# Nanobody variants against a WYL domain-containing protein

The binder covers a surface of a WYL domain-containing protein that has two chemical characters. Strands rich in lysine and arginine, interspersed with tyrosines and a glutamate, form a largely basic region. Beside it, loop and helix residues contribute to an aromatic patch.

Target sequence: MSAKQFTSEELETMYEIVRKYKETASESEEEEYDDSYDEYEETIPPKIISSILKKLAQQLPKEAKEEIDKDFLRQKYHIYNNQVDEKVYSTLKSAFELLNTVEISYFDMDSAEFKKREIDIYYTSARYTIGYCHLRKEMRKFRTSRIASAKITDCIYIIPKNFNKNYF

Starting binder, a 119-residue nanobody (VHH): EVQLVESGGGLVKPGGSLRLSCAASGFPIEFFDMAWFRQAPGKEREFVSKIDVDGSTEYADSVKGRFTISRDNAKNSLYLQMNSLRAEDTAVYYCARISHIWDVIRKIWGQGTLVTVSS

Here is the predicted structure of the unmutated complex.
Amino acid sequence: MSAKQFTSEELETMYEIVRKYKETASESEEEEYDDSYDEYEETIPPKIISSILKKLAQQLPKEAKEEIDKDFLRQKYHIYNNQVDEKVYSTLKSAFELLNTVEISYFDMDSAEFKKREIDIYYTSARYTIGYCHLRKEMRKFRTSRIASAKITDCIYIIPKNFNKNYF
Amino acid sequence: EVQLVESGGGLVKPGGSLRLSCAASGFPIEFFDMAWFRQAPGKEREFVSKIDVDGSTEYADSVKGRFTISRDNAKNSLYLQMNSLRAEDTAVYYCARISHIWDVIRKIWGQGTLVTVSS
């Protein structure tokens, strides 16, 4: 009976392994592989990976799954990972050009949760975005790679002419 | 170079008033939360008052109704009007610039100005 069932530690480890495979596979869409290889036929279908993760997650304590998922999110948004969603960045640039307040979903490293903010963008680049945060009533320097989504609003703002991104 | 220079401290009798100034250079204060902190001898630095970018103000309970924070963006200066001073207000007062960078609150401090409330 117990010899045929996975322990809690084994289930967590299996979930972590399959989750790491999923993250690595989506990062390495390097279509140009080693030319001497014929391993293109051995990729694991994404549907199978998703099914395995779902079944493993159903057997994990809710808290254990949440911590594992949060750790992967922290790795994704780590300060050395500067990858930016191109659609998100295009939206930020558009809001900045139009001078429209934008609602963003921003990843908080401590809680590993996404926080909604309305910001008036004063400067944006692929690395960082400087803007006035309406919720906190302050200027902030955001990592652009941690902005998971952006939605332009109808609210218009003005950038004071003495603003300089180098103050930040 | 970023600098904050406090002035206006001195010796004052209980019940008296004093106005502190903080001249900022190297940045426009209107883009930052600006604050006053104080440190009494042998104690940790404590919050006194803050003025936000939008002009909203906040005060420690111990100074509410007696102290008023303000700023003048044209002069790039922060002020603290201190009325009804008490012996417990004796401290070195520090001007601070507060900013949020990533997930970290960063403070830049001035040198401090000494306020002594004594008979």

Every structure and binding outcome described here is computed rather than measured. Numbering runs sequentially along each chain and follows no antibody scheme. Each round mutates the incumbent, the best binder so far, in one or more of its binding loops, CDR1, CDR2 and CDR3.

## Round 1: alanine at 28, proline at 32

Alanine in place of Pro28, with proline in place of Phe32, gives a poorer predicted binder, and the starting design remains the incumbent. The original CDR1 residues rest against the target's Tyr167 and Phe168, respectively. The variant cannot be placed reliably, so the cause is uncertain, but losing an aromatic ring and relocating a proline could disturb both packing and loop shape.

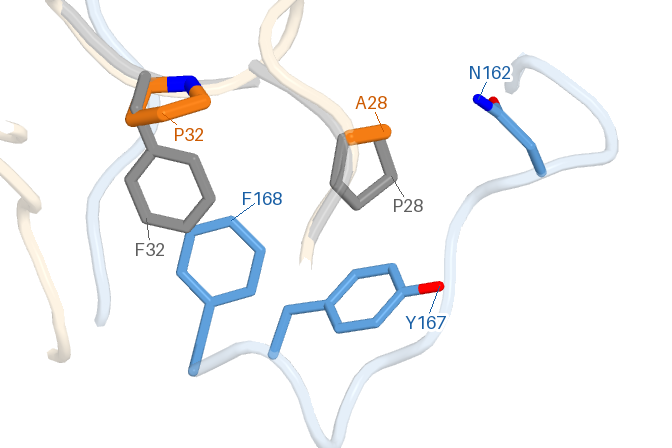
Alanine in place of Pro28 and proline in place of Phe32, overlaid on the incumbent's pose, with old side chains gray, new ones orange and target Asn162, Tyr167 and Phe168 blue. Each close-up shows one of several predicted models, with close polar atoms joined by dashes; the text follows the consensus of the predictions, so the two can differ.

## Round 2: arginine at 30, leucine at 52

With arginine in place of Glu30 and leucine in place of Asp52, predicted affinity is lower, and neither mutation is kept. In the incumbent, Glu30 in CDR1 hydrogen-bonds to target Asn162, and Asp52 in CDR2 grazes target Lys137. The model finds no dependable pose for the variant. Arginine may suit this basic surface badly, but the two effects cannot be separated.

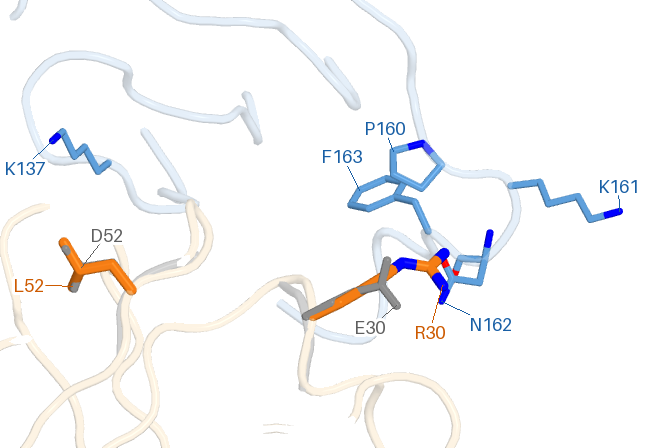
Arginine in place of Glu30 and leucine in place of Asp52, overlaid on the incumbent's pose near target Lys137, Lys161 and Asn162.

## Round 3: glutamine at 30

Glutamine in place of Glu30 makes a better predicted binder, which becomes the incumbent. Both side chains hydrogen-bond to target Asn162. The benefit plausibly comes from keeping that bond while shedding a charge that is costly to shield from water beside an aromatic patch.

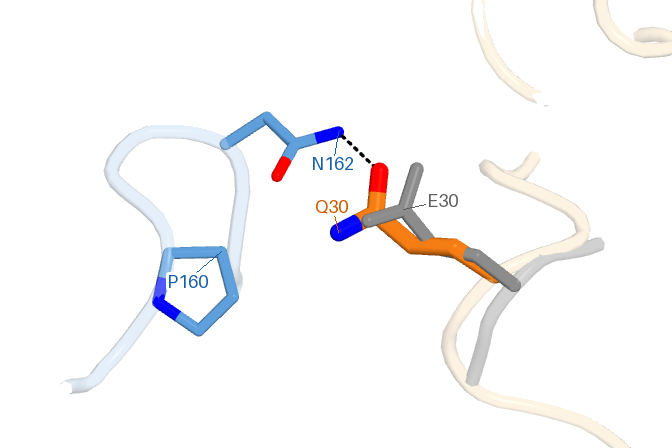
Glutamine in place of Glu30, with target Pro160 and Asn162.

## Round 4: glutamate at 30 and 101, leucine at 52, aspartate at 102

This round puts glutamate in place of Gln30, leucine in place of Asp52, glutamate in place of Ile101 and aspartate in place of Trp102. Predicted affinity is higher, and all four carry forward.

Glu30 retains the bond to target Asn162, while Leu52 lies against target Lys137, whose long aliphatic stem suits a hydrophobic partner. In CDR3, Glu101 packs against target Lys141 as isoleucine does, and adds a salt bridge. Asp102 exchanges tryptophan's packing around target Tyr128 for salt bridges to target Arg143 and Arg146 and a hydrogen bond to target Tyr106. No single mutation can take the credit, although round 3 suggests that Glu30 is a cost.

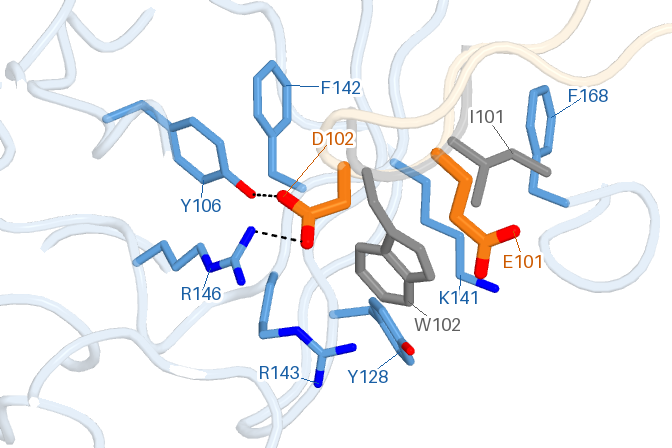
Aspartate in place of Trp102 and glutamate in place of Ile101, with target Tyr106, Tyr128, Lys141, Arg143 and Arg146.

## Round 5: threonine at 33

Threonine in place of Asp33 makes the nanobody more likely to bind, by the model, and joins the incumbent. The CDR1 aspartate sits close to target Glu138, another negative charge. Threonine makes only slight contact there, so relief of repulsion is the likely explanation.

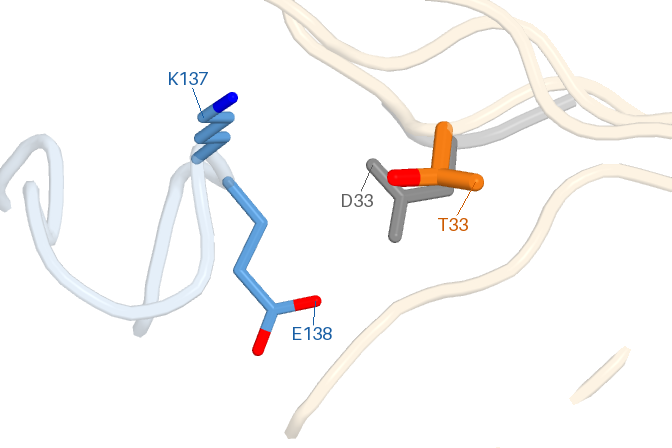
Threonine in place of Asp33, with target Lys137 and Glu138.

## Round 6: tyrosine at 100

Tyrosine in place of His100 leaves predicted affinity about the same, and histidine stays. Either CDR3 residue packs against target Glu138 and Arg140, hydrogen-bonds to that glutamate and pairs its backbone with that of target Lys141. The two polar rings appear to do the same job.

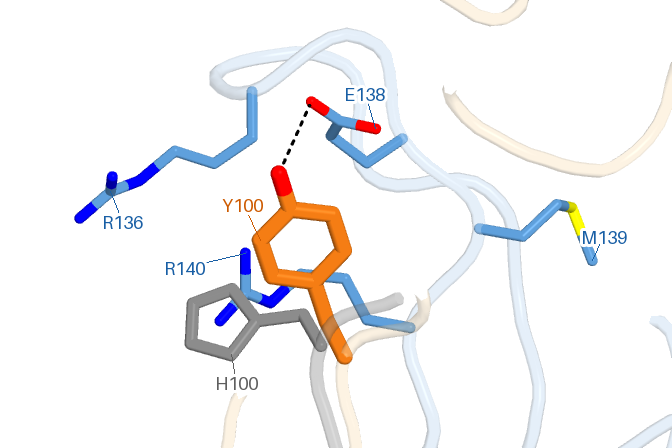
Tyrosine in place of His100, with target Arg136, Glu138, Met139 and Arg140.

## Round 7: tryptophan at 27, valine at 31

Tryptophan in place of Phe27 and valine in place of Phe31 yield a far poorer predicted binder, which is set aside. Phe31 nestles among the target's Tyr122, Met139, Pro160, Asn162 and Phe163, whereas valine meets only target Phe168. Trp27 engages target Tyr167 more fully than phenylalanine does. Emptying the largely hydrophobic site around Phe31 is the likelier cause, though the bulkier residue at 27 may contribute.

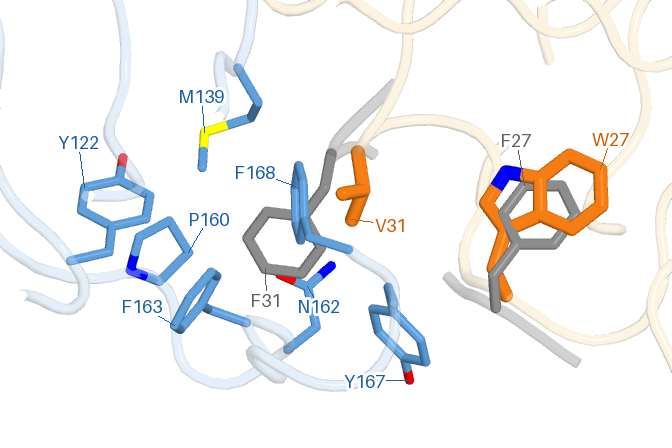
Valine in place of Phe31 and tryptophan in place of Phe27, with target Tyr122, Met139, Pro160, Phe163, Tyr167 and Phe168.

## Round 8: valine at 28

Valine in place of Pro28 lowers predicted affinity, so proline is retained. Both residues contact target Tyr167, and the binder's Phe27 now leans on it too. The contacts do not explain the loss, but proline's rigid backbone may help hold CDR1 in shape.

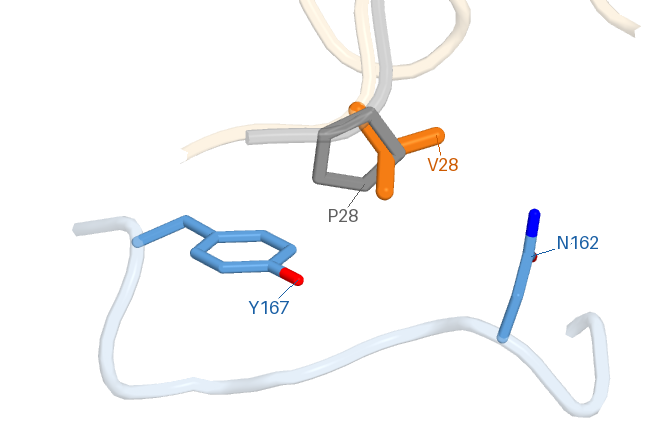
Valine in place of Pro28, with target Asn162 and Tyr167.

## Round 9: serine at 103

With serine in place of Asp103, the nanobody is about as likely to bind, by the model, and the incumbent stands. The CDR3 aspartate packs against target Met109 and forms a salt bridge with target Arg146, while serine scarcely reaches either. The binder's Asp102 gains contact with that arginine and may compensate.

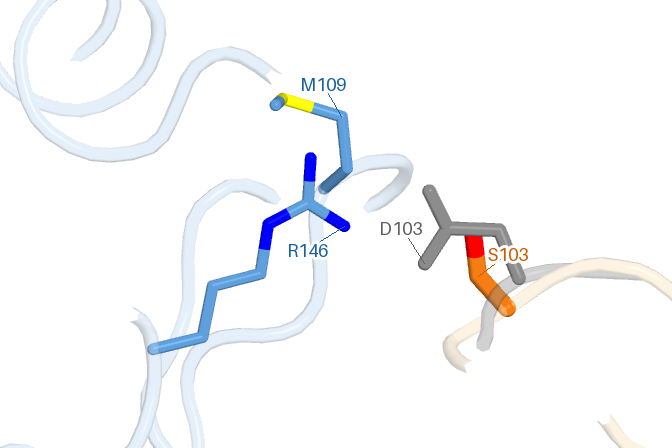
Serine in place of Asp103, with target Met109 and Arg146.

## Round 10: histidine at 28, serine at 30, glutamine at 52, aspartate at 100

This variant has histidine in place of Pro28, serine in place of Glu30, glutamine in place of Leu52 and aspartate in place of His100. Its predicted affinity is far lower, and nothing carries forward.

The replaced residues span all three loops and contact the target's Tyr167, Asn162, Lys137, Glu138 and Arg140. Asp100 could be repelled by target Glu138, and losing Pro28 is already unfavorable alone. No reliable pose emerges, however, so these remain inferences.

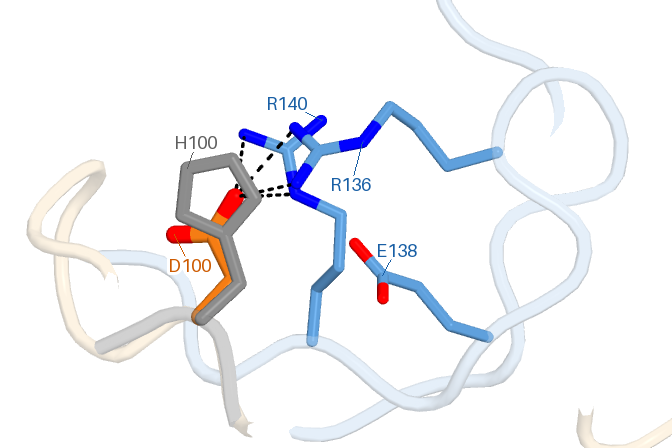
Aspartate in place of His100, with target Arg136, Glu138 and Arg140.

## Round 11: leucine at 27, glutamine at 100

Leucine in place of Phe27, together with glutamine in place of His100, makes binding less likely by the model, and the incumbent is unchanged. Leu27 gains packing against target Tyr167. Gln100 keeps the contacts with target Arg140 and Lys141 but loses both the packing and the hydrogen bond to target Glu138. That loss is a plausible cause, though it is not isolated.

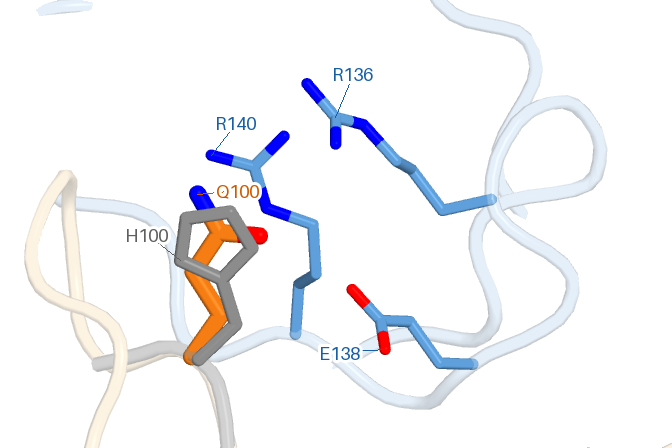
Glutamine in place of His100, with target Arg136, Glu138 and Arg140.

## Round 12: alanine at 28, glycine at 56

Alanine in place of Pro28 and glycine in place of Ser56 give a poorer predicted binder and are dropped. Ala28 still contacts target Tyr167, while Gly56 in CDR2 loses serine's glancing contact with target Lys137. Both mutations allow more backbone motion, which may make the loops costlier to order on binding.

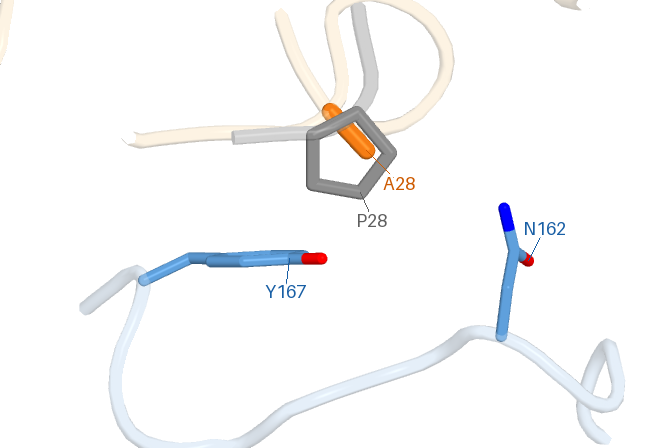
Alanine in place of Pro28, with target Asn162 and Tyr167.

## Round 13: valine at 30

Predicted affinity is essentially unchanged with valine in place of Glu30, so the incumbent keeps glutamate. Valine only brushes target Asn162, and the hydrogen bond disappears. Removing the charge may offset losing the bond, which would fit glutamine's advantage in round 3.

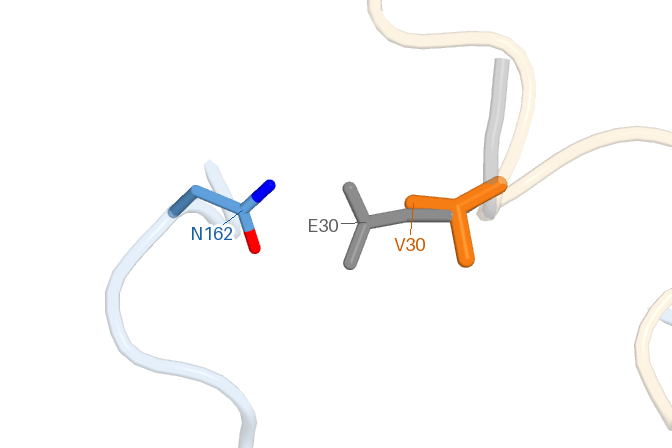
Valine in place of Glu30, with target Asn162.

## Round 14: glutamine at 30, tryptophan at 102

Glutamine in place of Glu30 and tryptophan in place of Asp102 produce a better predicted binder, the new incumbent. Gln30 maintains the bond to target Asn162. Trp102 gives up the salt bridge to target Arg143 and the hydrogen bonds to target Tyr106 and Arg140, but spreads across the target's Arg127, Tyr128, Lys141 and Arg143. An indole ring suits such aromatic and cationic neighbors, although glutamine helps alone in round 3 and could account for the gain.

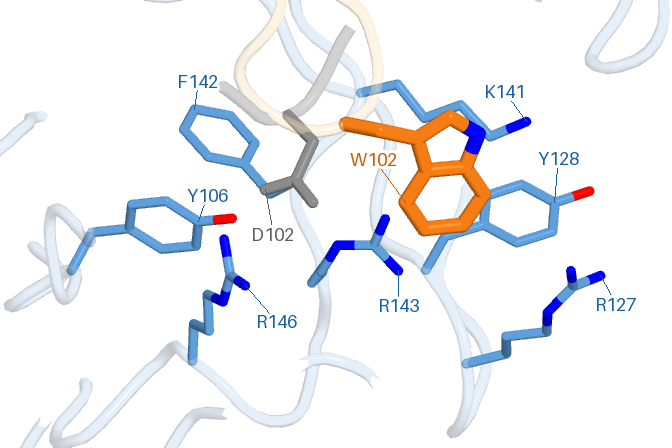
Tryptophan in place of Asp102, with target Tyr106, Arg127, Tyr128, Lys141 and Arg143.

## Round 15: glutamate at 30, aspartate at 52 and 102, isoleucine at 106

The mutations are glutamate in place of Gln30, aspartate in place of Leu52, aspartate in place of Trp102 and isoleucine in place of Arg106. The model rates this variant far less likely to bind, and the incumbent holds.

Glu30 and Asp52 still meet target Asn162 and Lys137, respectively, but the binder's Asp54 loses its salt bridge to that lysine. Tryptophan's broad packing also goes, while Asp102 and Glu101 form salt bridges with target Arg143 and Lys141. Binder position 106, in CDR3, has no consistent target contact with either side chain. Undoing round 14 probably explains part of the fall, and the shares of positions 52 and 106 are unresolved.

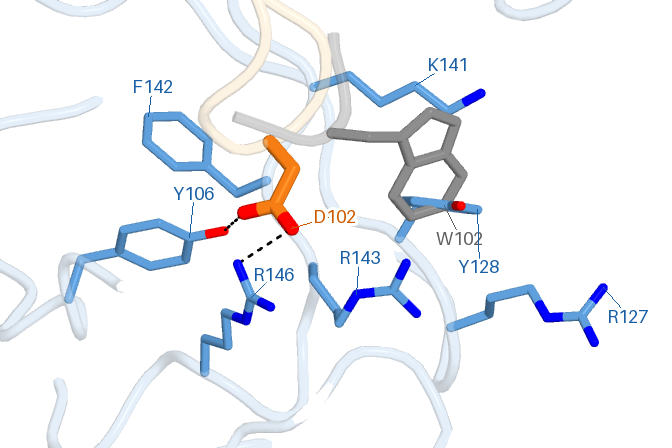
Aspartate in place of Trp102, with target Arg127, Tyr128, Lys141 and Arg143.

## The resulting design

The best design overall is the incumbent from round 14: EVQLVESGGGLVKPGGSLRLSCAASGFPIQFFTMAWFRQAPGKEREFVSKILVDGSTEYADSVKGRFTISRDNAKNSLYLQMNSLRAEDTAVYYCARISHEWDVIRKIWGQGTLVTVSS

It carries glutamine in place of Glu30, threonine in place of Asp33, leucine in place of Asp52 and glutamate in place of Ile101. It is a far better predicted binder than the starting design, and its interface is modelled with confidence.

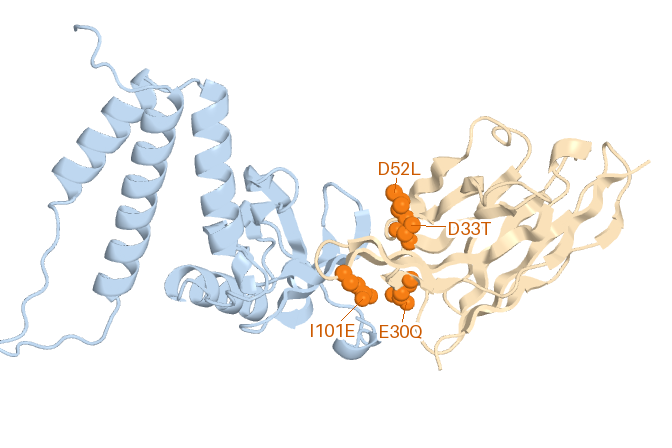
The whole final complex, with the target pale blue, the binder pale orange and the side chains that differ from the start as orange spheres.

## What this target wants from a binder

At the aromatic patch, the predictions favor a CDR1 with proline at 28 against target Tyr167 and phenylalanines at 31 and 32, the first among target Tyr122, Pro160 and Phe163 and the second against target Phe168. Support for the phenylalanines comes only from paired mutations. Position 30 does best with glutamine, a neutral hydrogen-bond partner for target Asn162.

Along the strands, the favored design meets target Lys137 with leucine at 52 and aspartate at 54. Target Glu138 is best matched by an uncharged residue at 33 and a hydrogen-bonding ring, histidine or tyrosine, at 100. CDR3 pairs its backbone with target Lys141 and lays tryptophan at 102 over target Tyr128 and its basic neighbors. Leu52, Glu101 and Trp102 are never tested alone, and position 103 tolerates serine, at least beside Asp102.

The predictions argue against replacing Pro28, shrinking Phe31, placing an acid beside target Glu138 or giving up the hydrogen bond to it. Although the surface is basic, additional salt bridges do not reliably raise predicted affinity, and the model favors a binder that combines selected charge pairs with broad aromatic packing.